# Reshaping a nanobody against diaminopimelate epimerase

The target is diaminopimelate epimerase from Flavobacteriales, an enzyme of bacterial lysine biosynthesis. Every structure and outcome here is a computed prediction, with no experiment behind it.

Target sequence: MKVVFDKYHGNGNDFIIVDGINNSFNHINSEKIKSLCNRNTGIGSDGFIIIKSNDQCDYEMVYYNSDGNIGSFCGNGARCAVHFVLRNKILKKVSKFKAFDGHHFVNFQGFRISISINQVDSYKKIKDDFFIDTGSPHLIKFNQNLEKLNIEDEFKRAQESKLIEGGVNVNFVSKKDKNTYHARTYERGVNAETLSCGTGAVAIALCSKLNYNHDESITHVITKGGKLSVTFNYNENKFFDIFLLGNAEFVYTGNFNL

Starting nanobody: QVQLVESGGGMVQPGGSLRLSCAASGFTFDDYAMSWVRRAPGKGPEWVSTIFFSGGITSYADSVKGRFTISRDNAKNTLYLQMNSLKPEDTALYYCTAGSSDILFFIEEEAKYWGQGTQVTVSS

Predicted starting complex, target first:
């Protein structure tokens, strides 16, 4: 069975995306997904996305890590999935989709898109650092010298704290101006530095409010993969109406045998 | 060769209506999100409205919301802007623009192709 896919990236985080609404995929297993995602022997990607029908919203996004296992919510993949369903005329419009962590809303302004992130009402300050789960567990370290950072050594030291079973993603942050930050992220699941991380950018933005007590309406996070922007409201120790903005780009269409 | 050709501009009294058209050729029209952008005398470009691929998603600047309606006919490769309840502030050169089929959702809006523009003048 020949399966058509599109290759996408969101800020350098790349995905294989397939249409499971107009096609039936009974037998895409973990081993096949891992094989397709392999950069040397397969198509190559950070993740694999299946778009499925859903009775309560416009579609369901099923995200798989490159190891073939179901992954947590991926904000970069979510933006790519919205473009995929619109570009391929699978749907005429999108306002709401389901992912691993529940439902998300989609807003459009001009060519721009924003994706809602679940409310965050718990976080933990650890000395000068912050722990927060924005769909994935993140440790945020402010006041970092990103140019001189040995990110692997610093990640290793952060894991020694045992904040959560399975470790945390660590975001090393340098303030650029009142609402703009530079960041480098080391992801636990990838076990390497990544070009960008959508849930990490959200974590940085929320923690910037906690660390600096600012009143900025939008926060920009500049990574190697490009700029991500975050808006949110904060009241009574809750972060709500959280939206993530970023790039999504079609690369090519191909096919594989199932 | 890509072409975007606007038409339907003209002079109209305040409160009047006009319908702008944009004929597209040289690319697969329904693969592109399309926008109207206007430039008033002595001012920079102002985004007016955007419509996605199939026409299911539209957005409008606050200054025109409720008065203007963007639409497209993919079978005819044509973009439209219905302008009602026109005001003197709507006087501008109106451009048809296309985004990219390959590069989408930027934090900063970027149009790949631009038309020549059609003049709309709203005065007594």
């Amino acid at each position: 069975m020949k399966v058509v896919f599109d290759k996408y990236h969101g800020n350098g985080n790349d995905f294989i995306i397939v249409d499971g609404i107009n096609n039936s995929f009974n037998h895409i297993n973990s081993e096949k997904i891992k094989s397709l995602c392999n950069r040397n022997t397969g198509i190559g990607s950070d993740g694999f996305i299946i778009i499925k029908s859903n009775d309560q919203c416009d579609y369901e996004m099923v995200y798989y890590n490159s190891d073939g296992n179901i992954g947590s919510f991926c904000g970069n993949g979510a933006r790519c999935a919205v473009h995929f369903v619109l570009r391929n005329k699978i749907l005429k419009k999108v306002s709401k989709f389901k992912a691993f962590d529940g439902h998300h809303f989609v807003n459009f302004q001009g060519f721009r898109i924003s994706i809602s992130i679940n409310q965050v009402d718990s976080y933990k300050k650890i000395k000068d650092d912050f722990f927060i789960d924005t769909g994935s567990p993140h440790l945020i370290k402010f006041n970092q010298n990103l140019e001189k950072l040995n990110i692997e050594d610093e990640f290793k030291r952060a894991q020694e704290s045992k904040l959560i079973e399975g470790g945390v993603n660590v975001n090393f942050v340098s303030k650029k101006d009142k609402n703009t930050y530079h960041a480098r992220t080391y992801e636990r699941g990838v076990n390497a530095e990544t070009l960008s991380c959508g849930t990490g950018a959200v974590a940085i933005a929320l923690c910037s409010k906690l660390n600096y007590n600012h009143d900025e309406s939008i926060t920009h996070v500049i990574t190697k993969g490009g700029k991500l922007s975050v808006t949110f409201n904060y009241n009574e120790n809750k972060f709500f109406d959280i939206f993530l903005l970023g790039n999504a780009e079609f690369v090519y269409t191909g096919n594989f045998n199932l | 060769q890509v072409q975007l050709v606007e038409s339907g501009g003209g002079m109209v009294q305040p409160g009047g209506s006009l319908r702008l058209s944009c004929a597209a050729s040289g690319f697969t029209f329904d693969d592109y999100a399309m926008s109207w952008v206007r430039r008033a005398p002595g001012k920079g470009p102002e985004w007016v409205s955007t419509i996605f691929f199939s026409g299911g998603i539209t957005s409008y600047a606050d200054s025109v919301k409720g008065r203007f309606t963007i639409s497209r006919d993919n079978a005819k490769n044509t973009l439209y802007l219905q302008m009602n309840s026109l005001k003197p502030e709507d006087t501008a050169l109106y451009y048809c623009t296309a985004g990219s089929s390959d590069i989408l959702f930027f934090i900063e809006e970027e149009a790949k192709y631009w038309g020549q523009g059609t003049q709309v003048t709203v005065s007594s």

Residues are numbered sequentially along each chain, rather than by an antibody scheme.

The nanobody engages with all three binding loops. In CDR1, D31 forms a salt bridge with target K89, and A33 rests on target F111. CDR2 lays F52, F53 and I57 across a largely hydrophobic patch that includes target L86, F108 and F111. CDR3 makes backbone hydrogen bonds with target A248 and F250, while its F105 nestles among target V82, H83, F108 and I113. This design is the first lead.

## Round 1: F53W, S101I, L104H and F106Y

Binder F53 lies against target L86 and R87, and S101 hydrogen-bonds to that arginine through its backbone. Binder L104 contacts target H83 and A248, while F106 grazes target F111, R112 and N247.

Replacing all four brings a large predicted loss. No reliable pose emerges, so contacts cannot identify the cause.

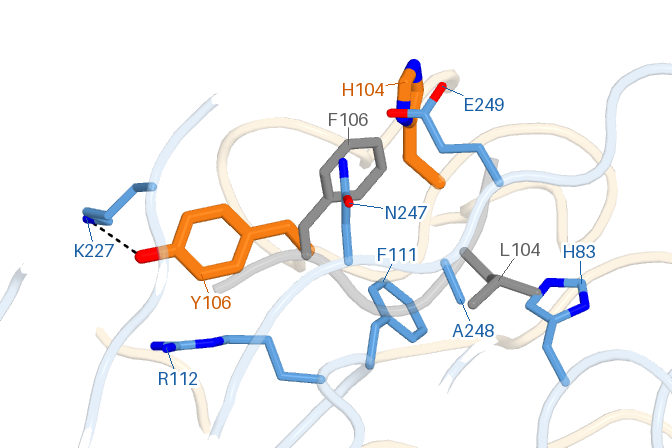
L104H and F106Y near target H83, F111 and A248, with old side chains gray, new ones orange and target residues blue. These views use one predicted model apiece and draw its polar contacts as dashes; a bond that most other predictions lack is treated as absent in the text.

## Round 2: D102G and F105L

Binder D102 pairs its backbone with target F250, and F105 occupies the site around target F108 and I113.

Predicted binding is essentially unchanged, and the current lead stays. L105 sits elsewhere, against target K227, L245 and G246, while G102 loses the backbone bond. New contacts, including a salt bridge from binder D31 to target R87, may compensate.

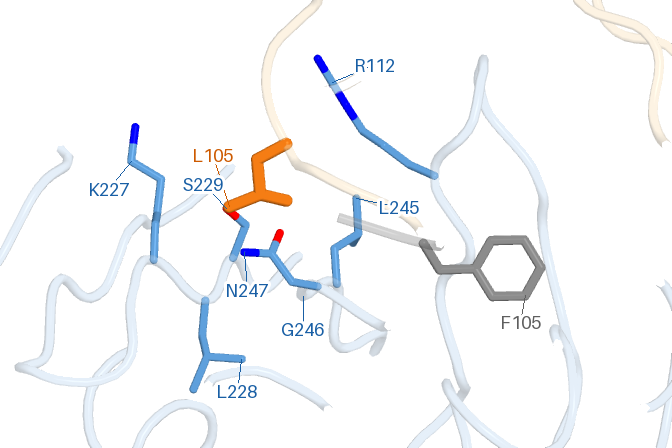
F105L near target K227, L245 and G246, with the old binder laid onto the new pose.

## Round 3: T50P, L104W, F105R and F106L

Binder T50 touches target G110 and F111. In CDR3, L104 and F105 both meet target H83, with F106 at the fringe.

The set is computed to be highly unfavorable and leaves no dependable pose. Proline could distort a strand, and arginine may suit a hydrophobic site poorly, but neither is tested alone.

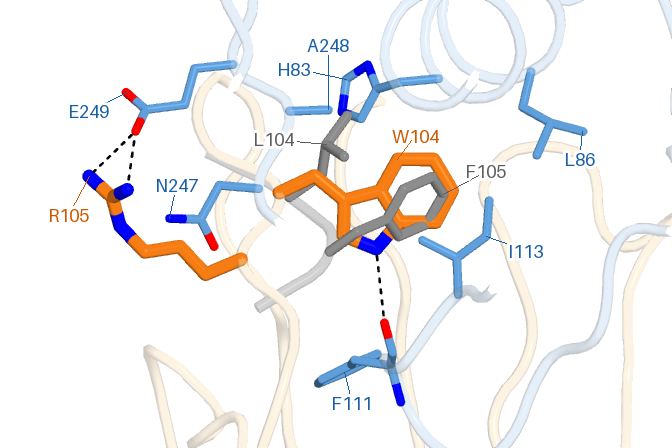
L104W and F105R near target H83, L86 and I113.

## Round 4: A33W and I57Q

Binder A33 meets target F111, and I57 leans on target L86, K93 and F108.

The pair is computed to be roughly neutral and is not kept. W33 additionally reaches target H83, and Q57 hydrogen-bonds to the backbone of target K92 and V94. Losses elsewhere, including binder D31's salt bridge to target K89, may cancel these additions.

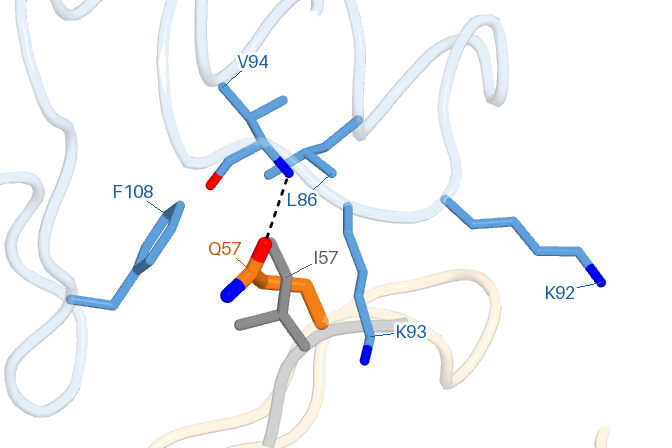
I57Q among target L86, K92, V94 and F108.

## Round 5: D30Y, S35Y, S59F and I103N

Binder D30 contacts target K89, and S35 skims target F111. S59 hydrogen-bonds to the backbone of target G110, and I103 rests against target E249.

Together, the substitutions are predicted to weaken binding sharply, and the nanobody cannot be placed with confidence. Three new aromatic rings may crowd the interface, and phenylalanine lacks serine's hydrogen-bonding hydroxyl.

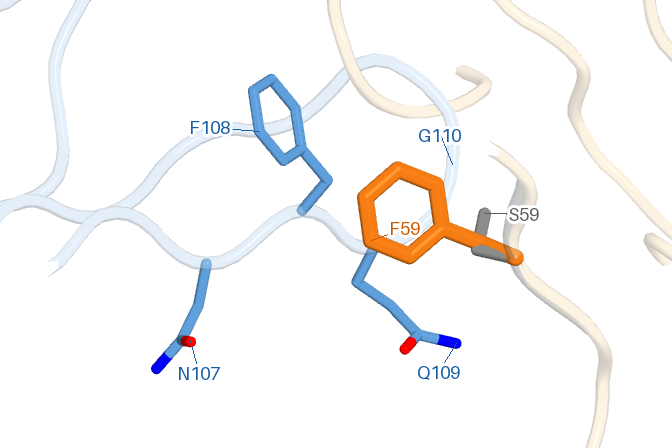
S59F near target Q109 and G110, with the variant laid onto the earlier pose.

## Round 6: A33K

Lysine replaces the binder's small alanine beside target F111.

The predicted loss is large, with no trustworthy pose. Since the bulkier tryptophan is tolerated in round 4, alongside I57Q, the likelier problem is burying a charge against an aromatic surface.

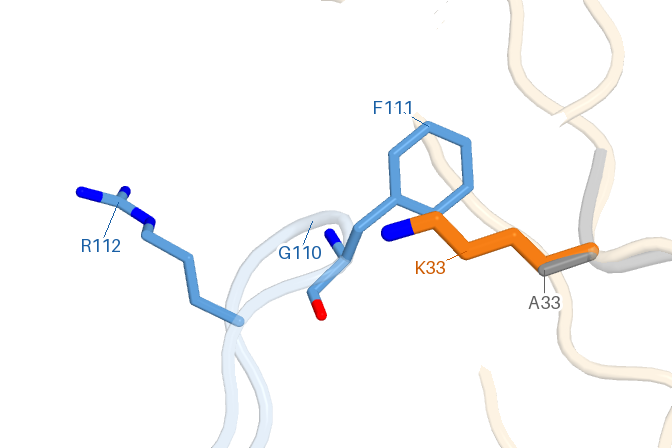
A33K near target G110, F111 and R112, with the variant laid onto the earlier pose.

## Round 7: F52W and F105W

Two binder phenylalanines grow into tryptophans. F52 touches target F108 and F111, and F105 sits among target V82, H83, F108 and I113.

This pair is predicted to strengthen binding and becomes the current lead. The pose shifts: W52 spans target H83, L86, F108, F111 and I113 and hydrogen-bonds to the backbone of target G110, while W105 moves to target K227. With its broad ring and NH donor, W52 plausibly takes over much of F105's former site, though the two effects are not separated.

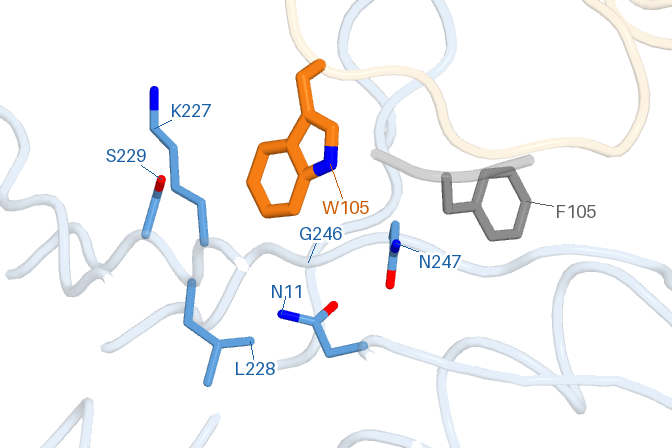
F105W near target K227, G246 and N247, with the old binder laid onto the new pose.

## Round 8: W105T

Binder W105, now against target K227, shrinks to threonine.

The change makes little predicted difference, so tryptophan stays. T105 touches target F111, and binder S101 and D102 regain backbone hydrogen bonds with target R87 and F250. A large ring appears dispensable here, perhaps because the loop can settle in another way.

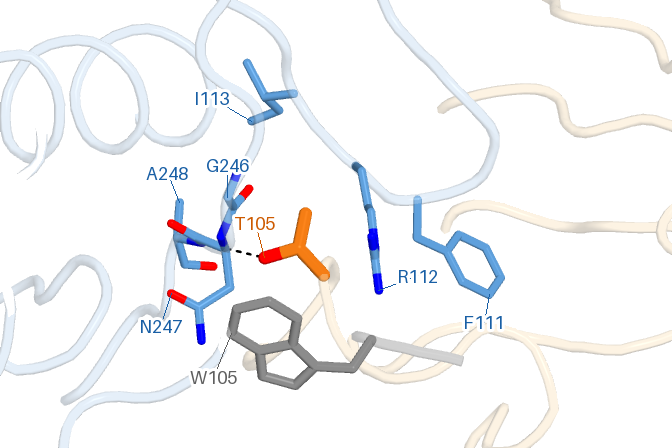
W105T near target F111, R112 and N247, with the old binder laid onto the new pose.

## Round 9: S101E, L104G, F106D and E110A

In the current lead, S101 brushes target H83, A248 and E249, and L104 grazes target R112. Binder F106 rests on target K227, while E110 touches target F111 and forms a salt bridge with target R112.

The result is a predicted gain, and all four carry forward. The contacts do not explain it: E101 and G104 touch the target only lightly, D106 has no stable partner, and A110 keeps target F111 but gives up the salt bridge.

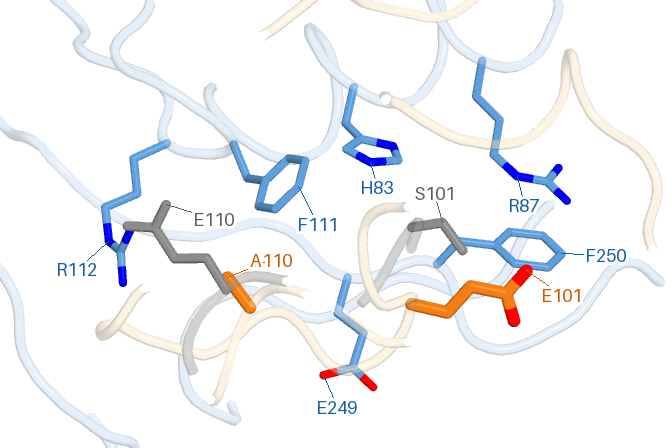
S101E and E110A with target R87, F111, R112 and F250.

## Round 10: T50N and S54Y

Binder T50 sits against target G110 and F111, and S54 against target K92.

These substitutions are predicted to diminish binding greatly. N50 keeps the same neighbors, but Y54 moves onto target K89, which loses its hydrogen bond with binder D30 and its salt bridge with binder D31. Tyrosine may be displacing that lysine, although N50 could also contribute.

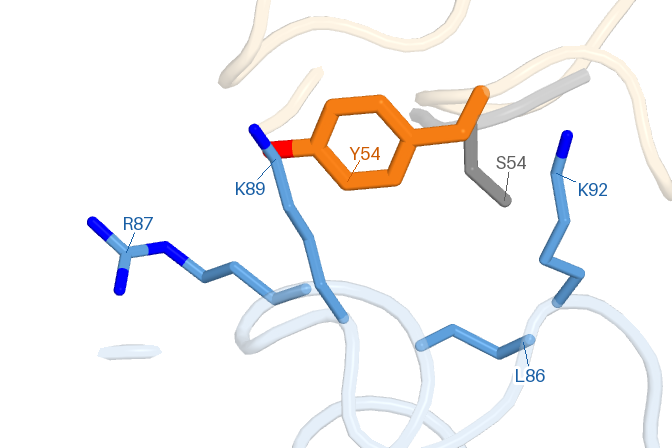
S54Y near target L86, K89 and K92.

## Round 11: I57V and I103V

Two binder isoleucines each lose a carbon. I57 contacts target L86, K93 and F108, and I103 contacts target N247.

The trimming is computed to be favorable, and both valines join the current lead. V57 keeps the same partners, while V103 has no persistent contact. An easier fit is possible, but the contacts show no clear cause.

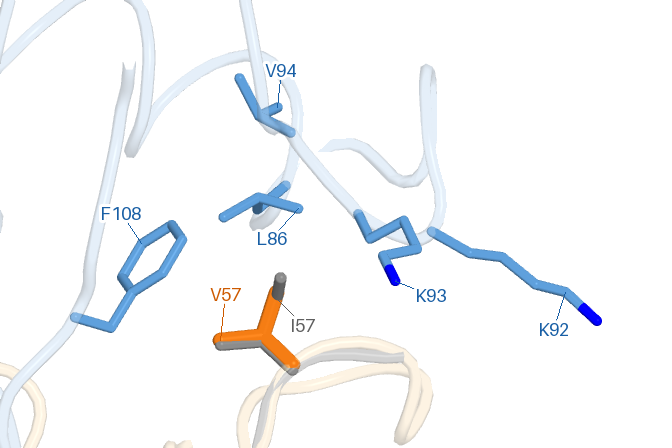
I57V beside target L86, K93 and F108.

## Round 12: T50R and G56N

Binder T50 still adjoins target G110 and F111, while G56 only just reaches target K92 and K93.

A large predicted loss follows. N56 makes fuller contact with both lysines, but R50 leaves target G110. Binder A33 also loses target F111, and W52 loses target H83 and L86. The long, charged arginine may disrupt the central packing, though its effect is not isolated.

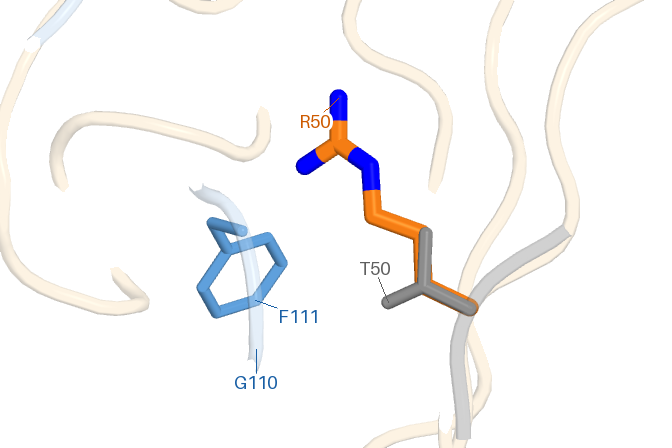
T50R beside target G110 and F111.

## Round 13: S54D

Binder S54, in light contact with target K89 and K92, becomes aspartate.

This is predicted to weaken binding and is dropped. D54 lies against target K89 without forming a salt bridge, and binder V57 loses target K93. Nearby lysines may not repay the cost of stripping water from a carboxylate.

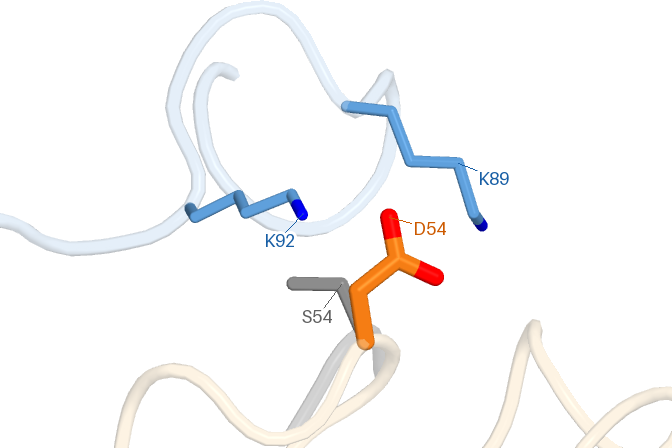
S54D near target K89 and K92.

## Round 14: A33I

Binder A33, still against target F111, becomes a larger, branched hydrophobic residue.

The substitution is predicted to boost binding and is kept. I33 contacts the same ring, while binder T50 no longer does. Isoleucine probably covers it more fully than alanine, without lysine's charge or tryptophan's bulk.

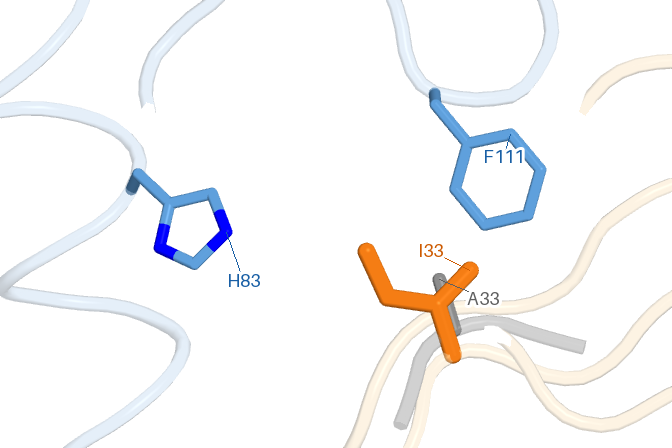
A33I near target H83 and F111.

## What this target wants from a binder

The best design carries A33I, F52W, I57V, S101E, I103V, L104G, F105W, F106D and E110A, for a large predicted gain over the start.

Final sequence: QVQLVESGGGMVQPGGSLRLSCAASGFTFDDYIMSWVRRAPGKGPEWVSTIWFSGGVTSYADSVKGRFTISRDNAKNTLYLQMNSLKPEDTALYYCTAGSEDVGWDIEEAAKYWGQGTQVTVSS

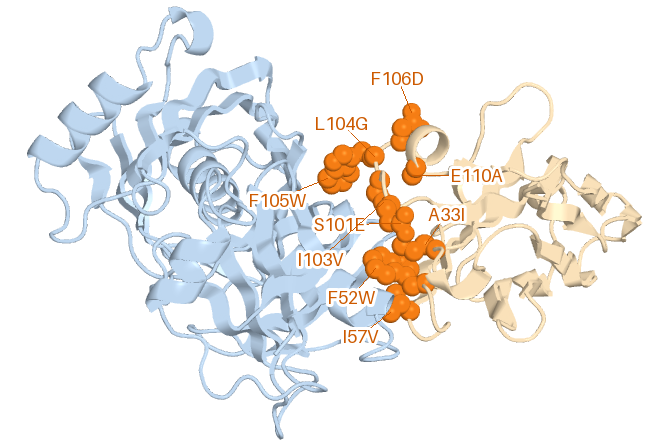
The final complex, with the target pale blue, the binder pale orange and side chains that differ from the start as orange spheres.

The predictions favor hydrophobic coverage of target H83, L86, F108, F111 and I113. Binder W52 spans this patch, flanked by aromatic F53 and aliphatic I33 and V57. Among the retained substitutions, only A33I shows its benefit alone.

Polar contacts surround that core in the final model: binder D31 pairs with target K89, E101 with target R87, and S59 with the backbone of target G110. CDR3 appears more adaptable. Its W105 ends up against target R112, K227, L245 and G246, but smaller uncharged residues fare similarly in earlier leads.

The predictions disfavor lysine at binder position 33 and aspartate at 54, where a small serine is retained. They also support keeping T50, although every replacement there comes with other changes. Overall, they favor snug nonpolar packing around target F111, with charged groups kept to places where they can pair.